Student: Which surface of the target does this nanobody cover? The target is an ArsR family transcriptional regulator.

Target sequence: MDLIQIYQCLCDRTRLRIVNLLTHGPLCVCHFQQILDIPQAKVSQHLAYLRKHEMVETTRKGTWIIYSLPERPTRELEANLKCLQDCTASDKMFHEDLTRLSRIQKCSDWKEYCGPKSCC

Starting nanobody: QVQLVESGGGVVQPGRSLRLSCAASGFTVSVATMGWYRQAPGKQRELVASIKNLAGIINYADSVKGRFTISRDNSKNTMYLQMNSLKPEDTAVYYCAKRRPYDYDDRYDYWGQGTQVTVSS

The two are predicted to dock like this:
Amino acid sequence: MDLIQIYQCLCDRTRLRIVNLLTHGPLCVCHFQQILDIPQAKVSQHLAYLRKHEMVETTRKGTWIIYSLPERPTRELEANLKCLQDCTASDKMFHEDLTRLSRIQKCSDWKEYCGPKSCC
Amino acid sequence: QVQLVESGGGVVQPGRSLRLSCAASGFTVSVATMGWYRQAPGKQRELVASIKNLAGIINYADSVKGRFTISRDNSKNTMYLQMNSLKPEDTAVYYCAKRRPYDYDDRYDYWGQGTQVTVSS
């Protein structure tokens, strides 16, 4: 993917949050819905946009879709992802997103379920 | 095809340093979850250090904390283990390993061939 496509993908607050969370590992739609506090339909629209432009990859786990960053990103994508990490390191919104992710990941079965969980 | 090739092992005196290298191909080290494992004779393979995902979250075994440093150089697609203040108990075969990116249960880590580190006077 080229620089124009990268910037089109990243020029949206919700997509920036999604990508920042994915720098910490793969996630499914329900994780994004829980952390971002956005309707599932809107989360799915942003994920579809990112997938169309090859900024994210998908794998099936049963009936669920797992989203991840590319395993072999282009040099341009890798550089921009590192820039995002550096620029968001002290940003309160992104820090709060990662805090919510950490809470979800404390559940021992968080990888086995995609949906609201009593323990999370 | 994923390949991991370790180098930099050898025989050194206690208190000395070594740097291990893991040259990787078939994936980009900066986005992967990777680690260094070691196995002493008659013992089980144990995690020494790991670095996770693009975020680069690092963990160390208690026995090496403060002495060993894991790092990666994306331009060379290589992961390193800097081992300082080596002790005889650090003697082992050291392995570079990579986890699968779409990890249901952490099965089928990819492994290198290993490099021998021997710390003796």

Tutor: It covers a patch of helices, strands and loops, including target Thr23 to Leu27, Glu57 to Lys61, and Ile66 to Gln85. Every structure and binding outcome here comes from prediction, not measurement. Numbering runs sequentially along each chain, without an antibody scheme. Edits always change the binder, and each mutant is compared with the parent, the best design so far.

Student: Binder Ala55 makes a backbone hydrogen bond with target Thr23, and binder Tyr104 rests against target Lys61. Does p.Ala55Arg with p.Tyr104Pro sacrifice binding strength?

Tutor: Yes, predicted strength falls, and no reliable pose emerges. Arginine may crowd the contact, or proline may distort CDR3.

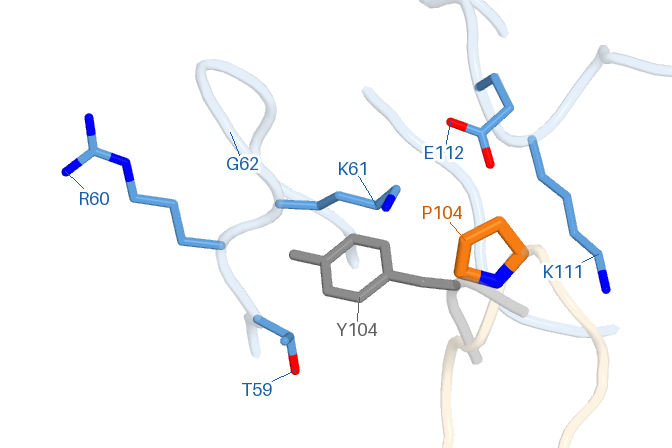
The edit p.Tyr104Pro near target Lys61 and Lys111, with the old side chain gray, the new one orange and target residues blue. These views use one predicted model apiece and draw its polar contacts as dashes; the discussion ignores those that don't recur across predictions.

Student: Binder Asn53 hydrogen-bonds to target His24, while binder Pro101 and Tyr104 touch target Glu71 and Lys61. Should combining p.Asn53His, p.Pro101Trp and p.Tyr104Val be avoided?

Tutor: Yes, predicted binding drops sharply. With the placement uncertain, contacts cannot identify the cause.

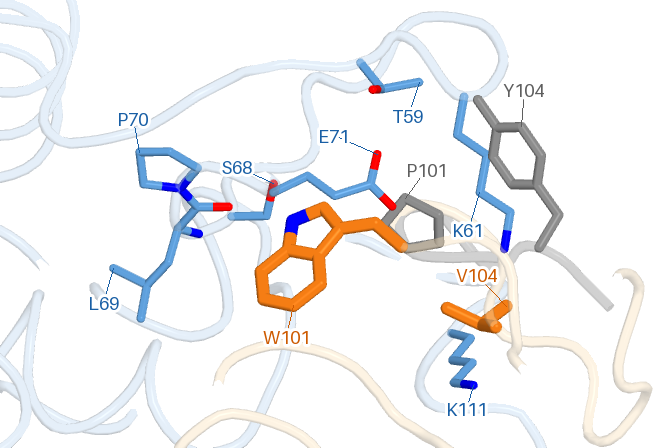
The edits p.Tyr104Val and p.Pro101Trp, overlaid on the parent's pose near target Lys61 and Glu71.

Student: Binder Val31 touches target Glu71 and Pro73, and binder Lys98 forms a salt bridge with that glutamate. If p.Val31Tyr and p.Lys98His were made, would binding suffer?

Tutor: Yes, badly, in the prediction, leaving no dependable pose. Histidine, shorter and mostly neutral, probably cannot keep the bridge, and tyrosine may fit poorly.

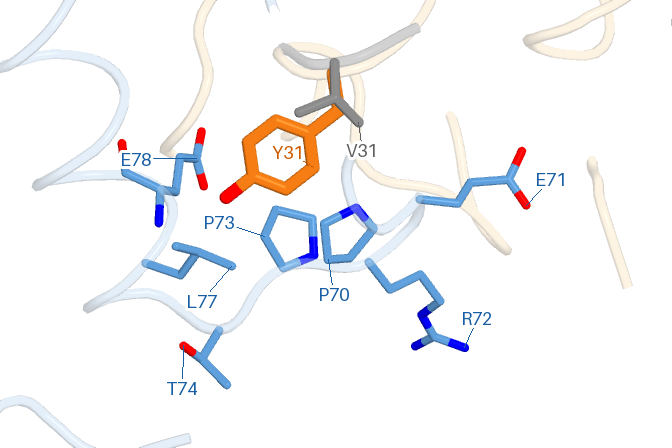
The edit p.Val31Tyr, overlaid on the parent's pose near target Pro73 and Glu78.

Student: Binder Lys98 and Pro101 both meet target Glu71. If the parent acquires p.Lys98Arg and p.Pro101Asp, which way does binding move?

Tutor: Downward, the prediction says, with no settled pose. Arginine keeps the positive charge but changes its geometry, while aspartate may repel the glutamate.

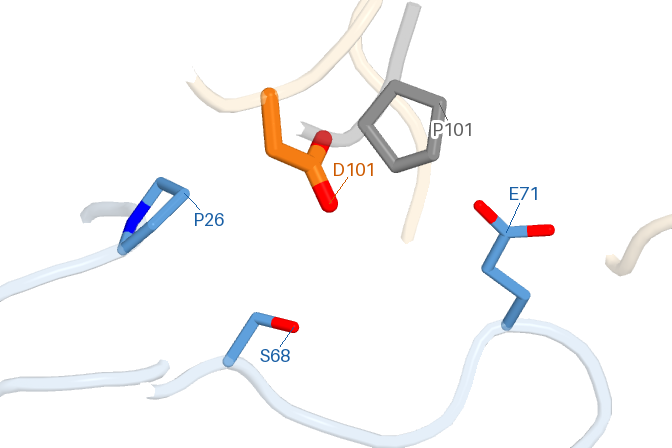
The edit p.Pro101Asp near target Ser68 and Glu71.

Student: In CDR1, Phe27 only grazes target Glu71 and Arg72. Does p.Phe27Gln sacrifice strength?

Tutor: Yes, the predicted loss is large and the pose uncertain. Such faint contacts cannot explain that; perhaps the ring supports the loop's fold.

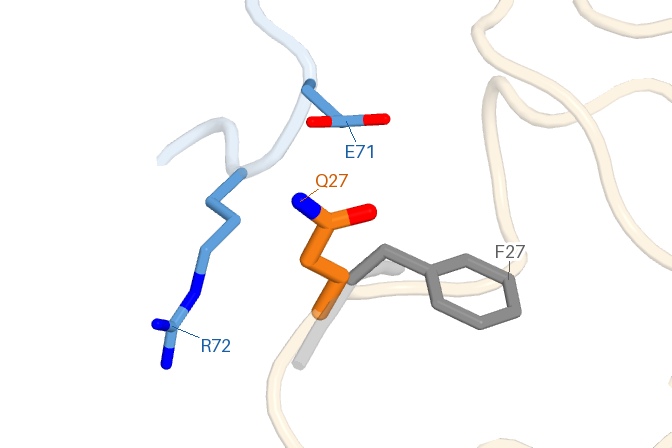
The edit p.Phe27Gln, overlaid on the parent's pose near target Glu71 and Arg72.

Student: Binder Val31 lies against target Glu71 and Pro73, and binder Tyr102 hydrogen-bonds to target Glu57. Should p.Val31Phe with p.Tyr102Asp be avoided?

Tutor: No, it boosts predicted binding and becomes the parent. Binder Phe31 additionally reaches target Glu78 and Leu81, while binder Asp102 meets target Thr59 and Ile66. Extra hydrophobic burial may outweigh the hydrogen bonds lost, though neither edit is isolated.

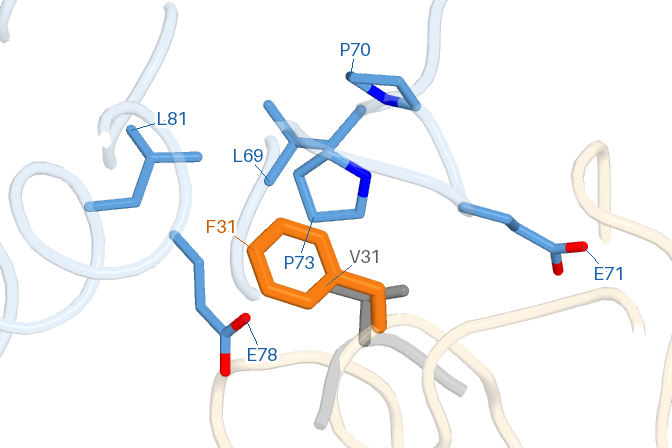
The edit p.Val31Phe near target Pro73, Glu78 and Leu81.

Student: Binder Ala32 just brushes target Glu71. Would binding suffer with p.Ala32Asn?

Tutor: No, it is predicted to hold steady, so the parent stays. The asparagine bonds to that glutamate's backbone, but binder Asn74 loses its bond to target Glu78, so gains and losses may cancel.

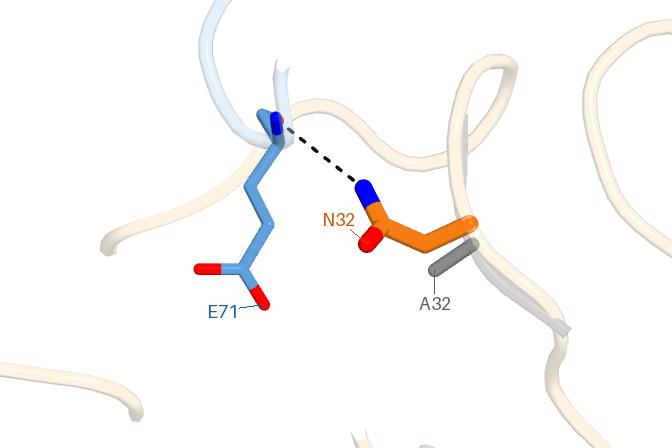
The edit p.Ala32Asn beside target Glu71.

Student: Binder Phe27 and Ile57 scarcely reach target Glu71 and His24, respectively. Where would binding move with p.Phe27Glu and p.Ile57Asn?

Tutor: Far downward in the prediction, without a credible pose. This again suggests a structural role for the phenylalanine, although the second edit may contribute.

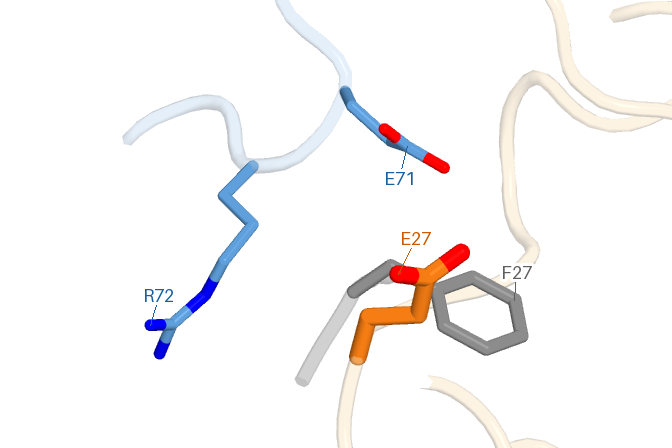
The edit p.Phe27Glu near target Glu71 and Arg72.

Student: In CDR3, Pro101 leans on target Glu71. Does p.Pro101Arg sacrifice strength?

Tutor: No, predicted strength is preserved, and the parent is unchanged. Arginine forms salt bridges with target Glu57 and Glu71, but the cost of shedding water and ordering a long side chain may offset them.

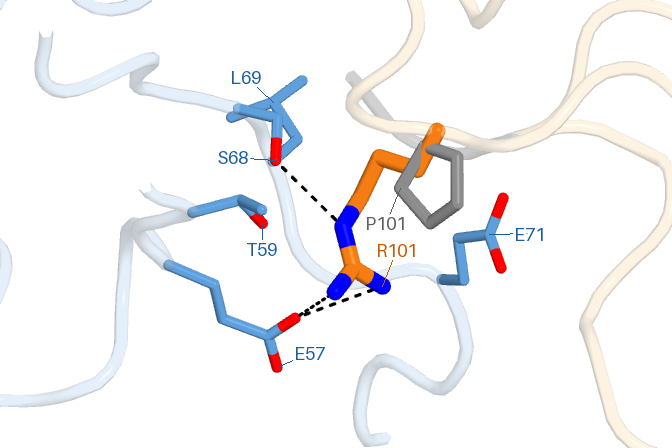
The edit p.Pro101Arg near target Glu57 and Glu71.

Student: Binder Phe31 nestles against target Pro73 and Leu81; binder Asp103 touches target Pro26 and bonds through its backbone to target Lys111. Should p.Phe31Asp with p.Asp103Ile be avoided?

Tutor: Yes, computed binding drops steeply, and the pose is unresolved. Aspartate plausibly clashes chemically with a hydrophobic patch flanked by glutamates.

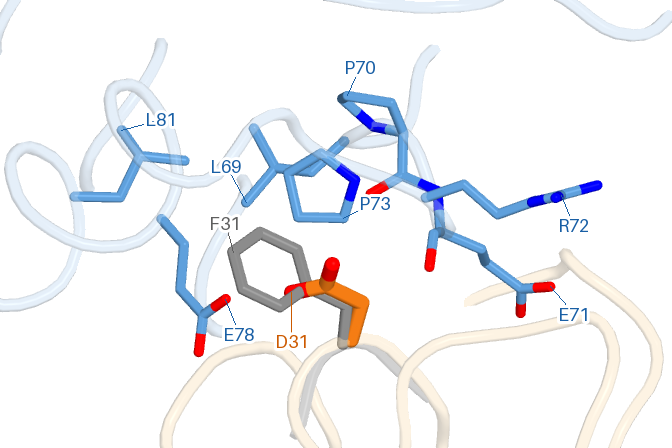
The edit p.Phe31Asp, overlaid on the parent's pose near target Pro73, Glu78 and Leu81.

Student: Binder Phe31 covers that patch, binder Ile58 has no lasting target contact, and binder Pro101 meets target Glu71. Would binding suffer with p.Phe31Val, p.Ile58Thr and p.Pro101Tyr?

Tutor: Yes, it is predicted to suffer. Tyrosine bonds to the backbone of target Leu69 and Pro70, but valine falls short of target Glu78 and Leu81. The lost packing may matter more.

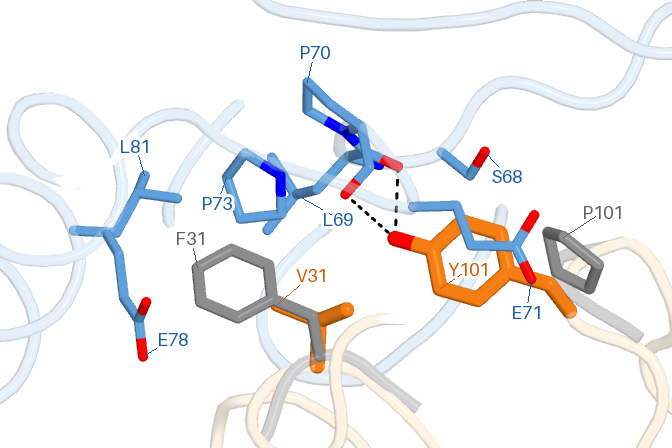
The edits p.Phe31Val and p.Pro101Tyr near target Leu69, Pro70 and Leu81.

Student: Binder Ala32 grazes target Glu71, binder Leu54 contacts target Thr23, Leu81 and Gln85, and binder Tyr104 now lies among target Pro26, His31 and Ile66. Which way would p.Ala32Lys, p.Leu54Ile and p.Tyr104Glu move binding?

Tutor: Steeply downward, as modelled, with no trustworthy pose. Changing leucine's branching or replacing a packed ring with a charge could each disrupt an anchor.

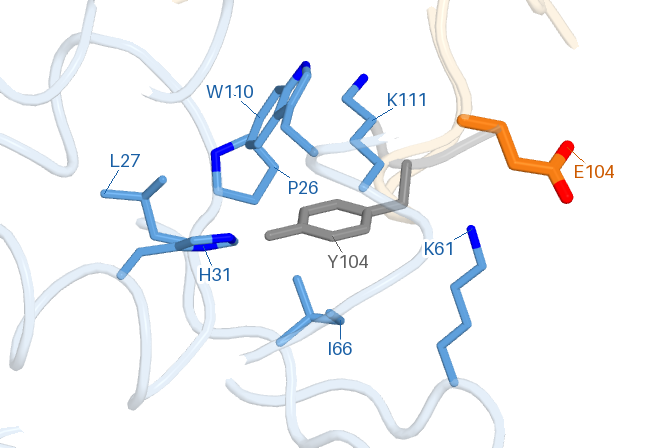
The edit p.Tyr104Glu, overlaid on the parent's pose near target Pro26 and Ile66.

Student: Binder Phe31 contacts target Leu81, binder Asn53 skims target Thr23, and binder Asp103 touches target Pro26. Do p.Phe31Leu, p.Asn53Leu and p.Asp103Tyr sacrifice strength?

Tutor: Yes, much predicted strength is lost. No clear pose remains to show which edit is responsible.

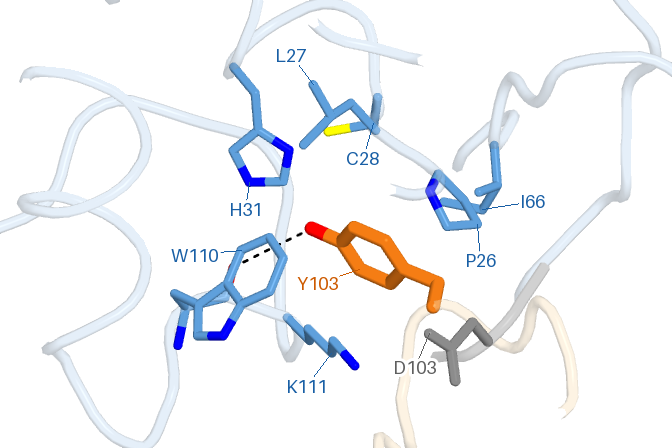
The edit p.Asp103Tyr near target Pro26 and Lys111.

Student: Binder Asp103 meets target Pro26 and Lys111, and binder Asp105 forms a salt bridge with target Lys61. Should p.Asp103Ser with p.Asp105Gly be avoided?

Tutor: No, predicted binding rises, and both edits carry forward. The new residues hardly touch the target and the bridge disappears, so their contacts don't explain it. CDR3 may relax, since binder Arg99 no longer sits near the like-charged target Lys111.

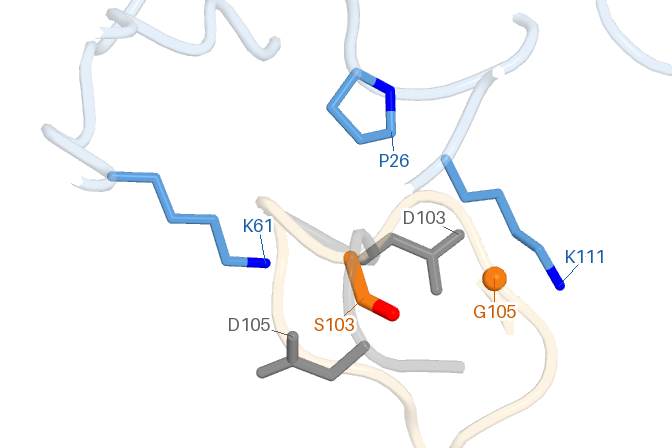
The edits p.Asp103Ser and p.Asp105Gly near target Pro26, Lys61 and Lys111.

Student: Binder Tyr104 now contacts target Pro26, Leu27, His31, Ile66, Trp110 and Lys111. If p.Tyr104Leu were made, would binding suffer?

Tutor: No, predicted binding actually improves, making this mutant the parent. Leucine trades target Leu27 and His31 for Trp64, and binder Asp102 gains a hydrogen bond to target Thr59. A compact nonpolar side chain probably fits this largely hydrophobic site better.

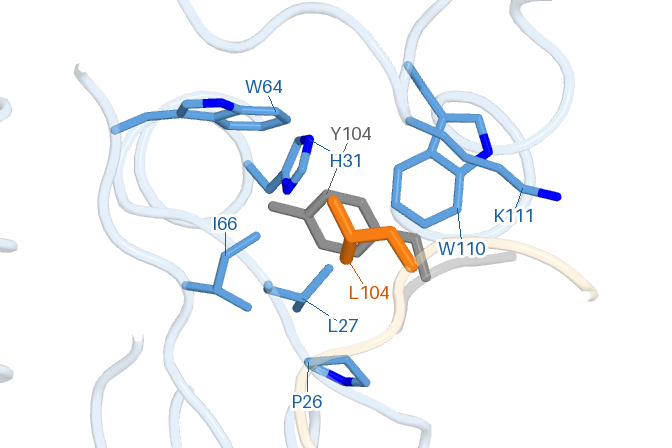
The edit p.Tyr104Leu near target Trp64, Ile66 and Trp110.

Student: Binder Thr28 shares a backbone hydrogen bond with target Glu71. If the parent acquires p.Thr28Lys, where does binding move?

Tutor: Probably nowhere; the prediction stays flat and threonine remains. Lysine keeps the backbone bond and adds a salt bridge to target Glu78, perhaps too exposed to help.

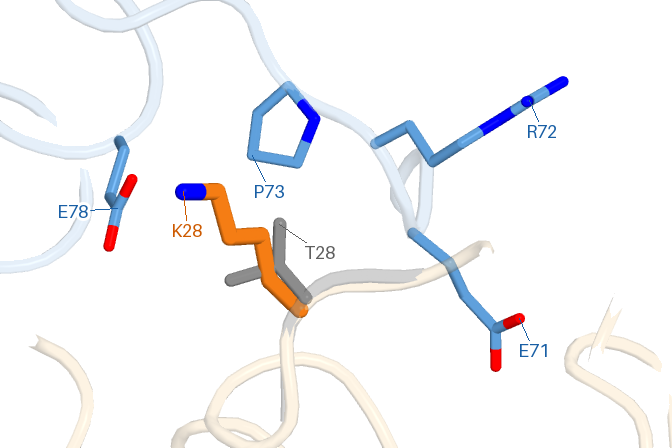
The edit p.Thr28Lys near target Glu71 and Glu78.

Student: Binder Phe31 presses against target Pro73, Glu78 and Leu81, while binder Ser103 brushes target Pro26. Does p.Phe31Tyr with p.Ser103Asp sacrifice strength?

Tutor: Yes, predicted strength falls heavily. Both positions keep similar contacts, though binder Asp102 loses its bond to target Thr59. Earlier parents tolerate this aspartate, so burying tyrosine's hydroxyl is a plausible but unproven cause.

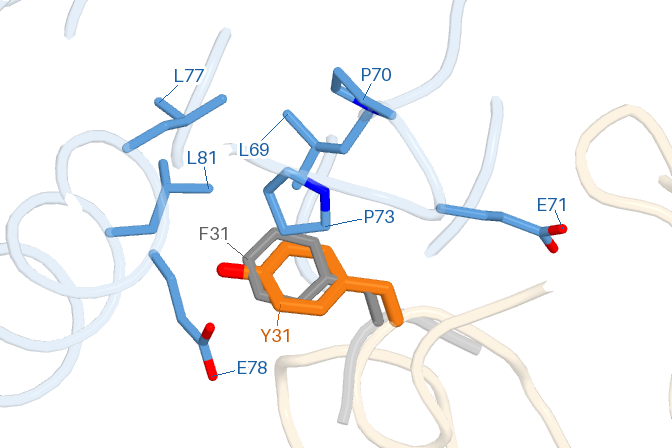
The edit p.Phe31Tyr near target Pro73, Glu78 and Leu81.

Student: Binder Asn53 skims target Leu22 through Gly25; binder Arg99 grazes target Glu71, where binder Pro101 rests. Should combining p.Asn53Gly, p.Arg99Lys and p.Pro101Ile be avoided?

Tutor: No, it boosts predicted binding, and all three are kept. Isoleucine spans target Glu57, Ser68 and Glu71, while the new glycine and lysine make little or no contact. Glycine may let CDR2 shift, as binder Lys52 now bonds to target His24's backbone, but the credit cannot be divided.

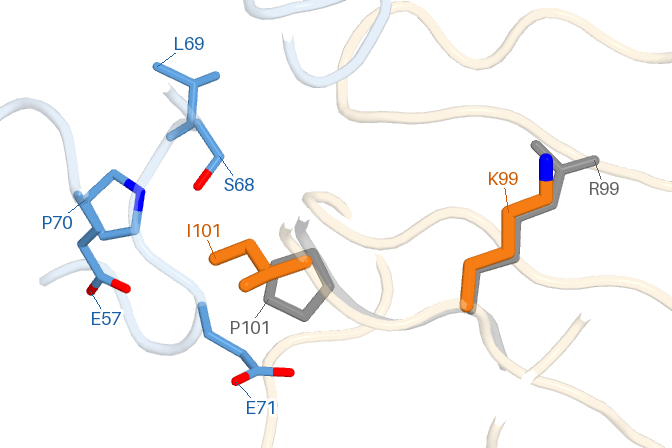
The edits p.Pro101Ile and p.Arg99Lys near target Glu57, Ser68 and Glu71.

Student: Which design is best overall?

Tutor: That last mutant, predicted to bind far better than the start, with a confidently modelled interface. It carries p.Val31Phe, p.Asn53Gly, p.Arg99Lys, p.Pro101Ile, p.Tyr102Asp, p.Asp103Ser, p.Tyr104Leu and p.Asp105Gly.

Final sequence: QVQLVESGGGVVQPGRSLRLSCAASGFTVSFATMGWYRQAPGKQRELVASIKGLAGIINYADSVKGRFTISRDNSKNTMYLQMNSLKPEDTAVYYCAKKRIDSLGDRYDYWGQGTQVTVSS

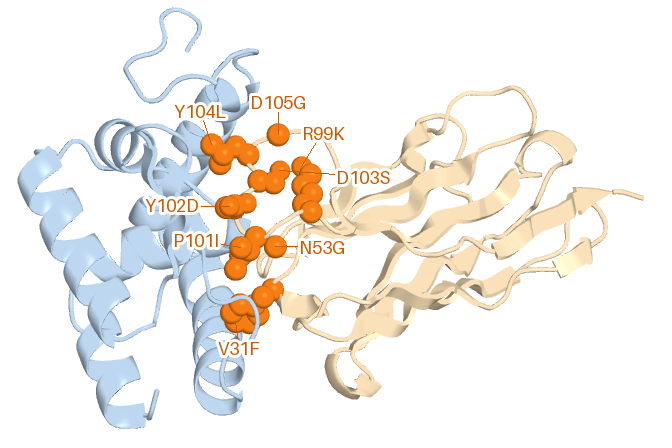
The whole final complex, with the target pale blue, the binder pale orange and side chains that differ from the start as orange spheres.

Student: What does this target want from a binder?

Tutor: The predictions favor three hydrophobic anchors: binder Phe31 against target Leu69, Pro73 and Leu81; binder Leu54 between target Thr23 and Leu81; and binder Leu104 against target Pro26, Ile66 and Trp110. Only the last is supported by an edit made alone.

Around them, the favored design pairs binder Lys98 with target Glu71, binder Asp102 with target Thr59 and Lys61, and binder Asp106 with target Lys111. Backbone bonds tie binder Thr28 to target Glu71, and binder Leu54 and Ala55 to target Thr23. Binder Ile101 adds packing, with small residues at binder positions 53, 103 and 105.

The predictions discourage polar replacements for binder Phe27, and every mutant that gives up binder Phe31 fares worse, though always alongside other edits. Extra salt bridges or hydrogen bonds from binder positions 28, 32 and 101 bring no predicted gain by themselves.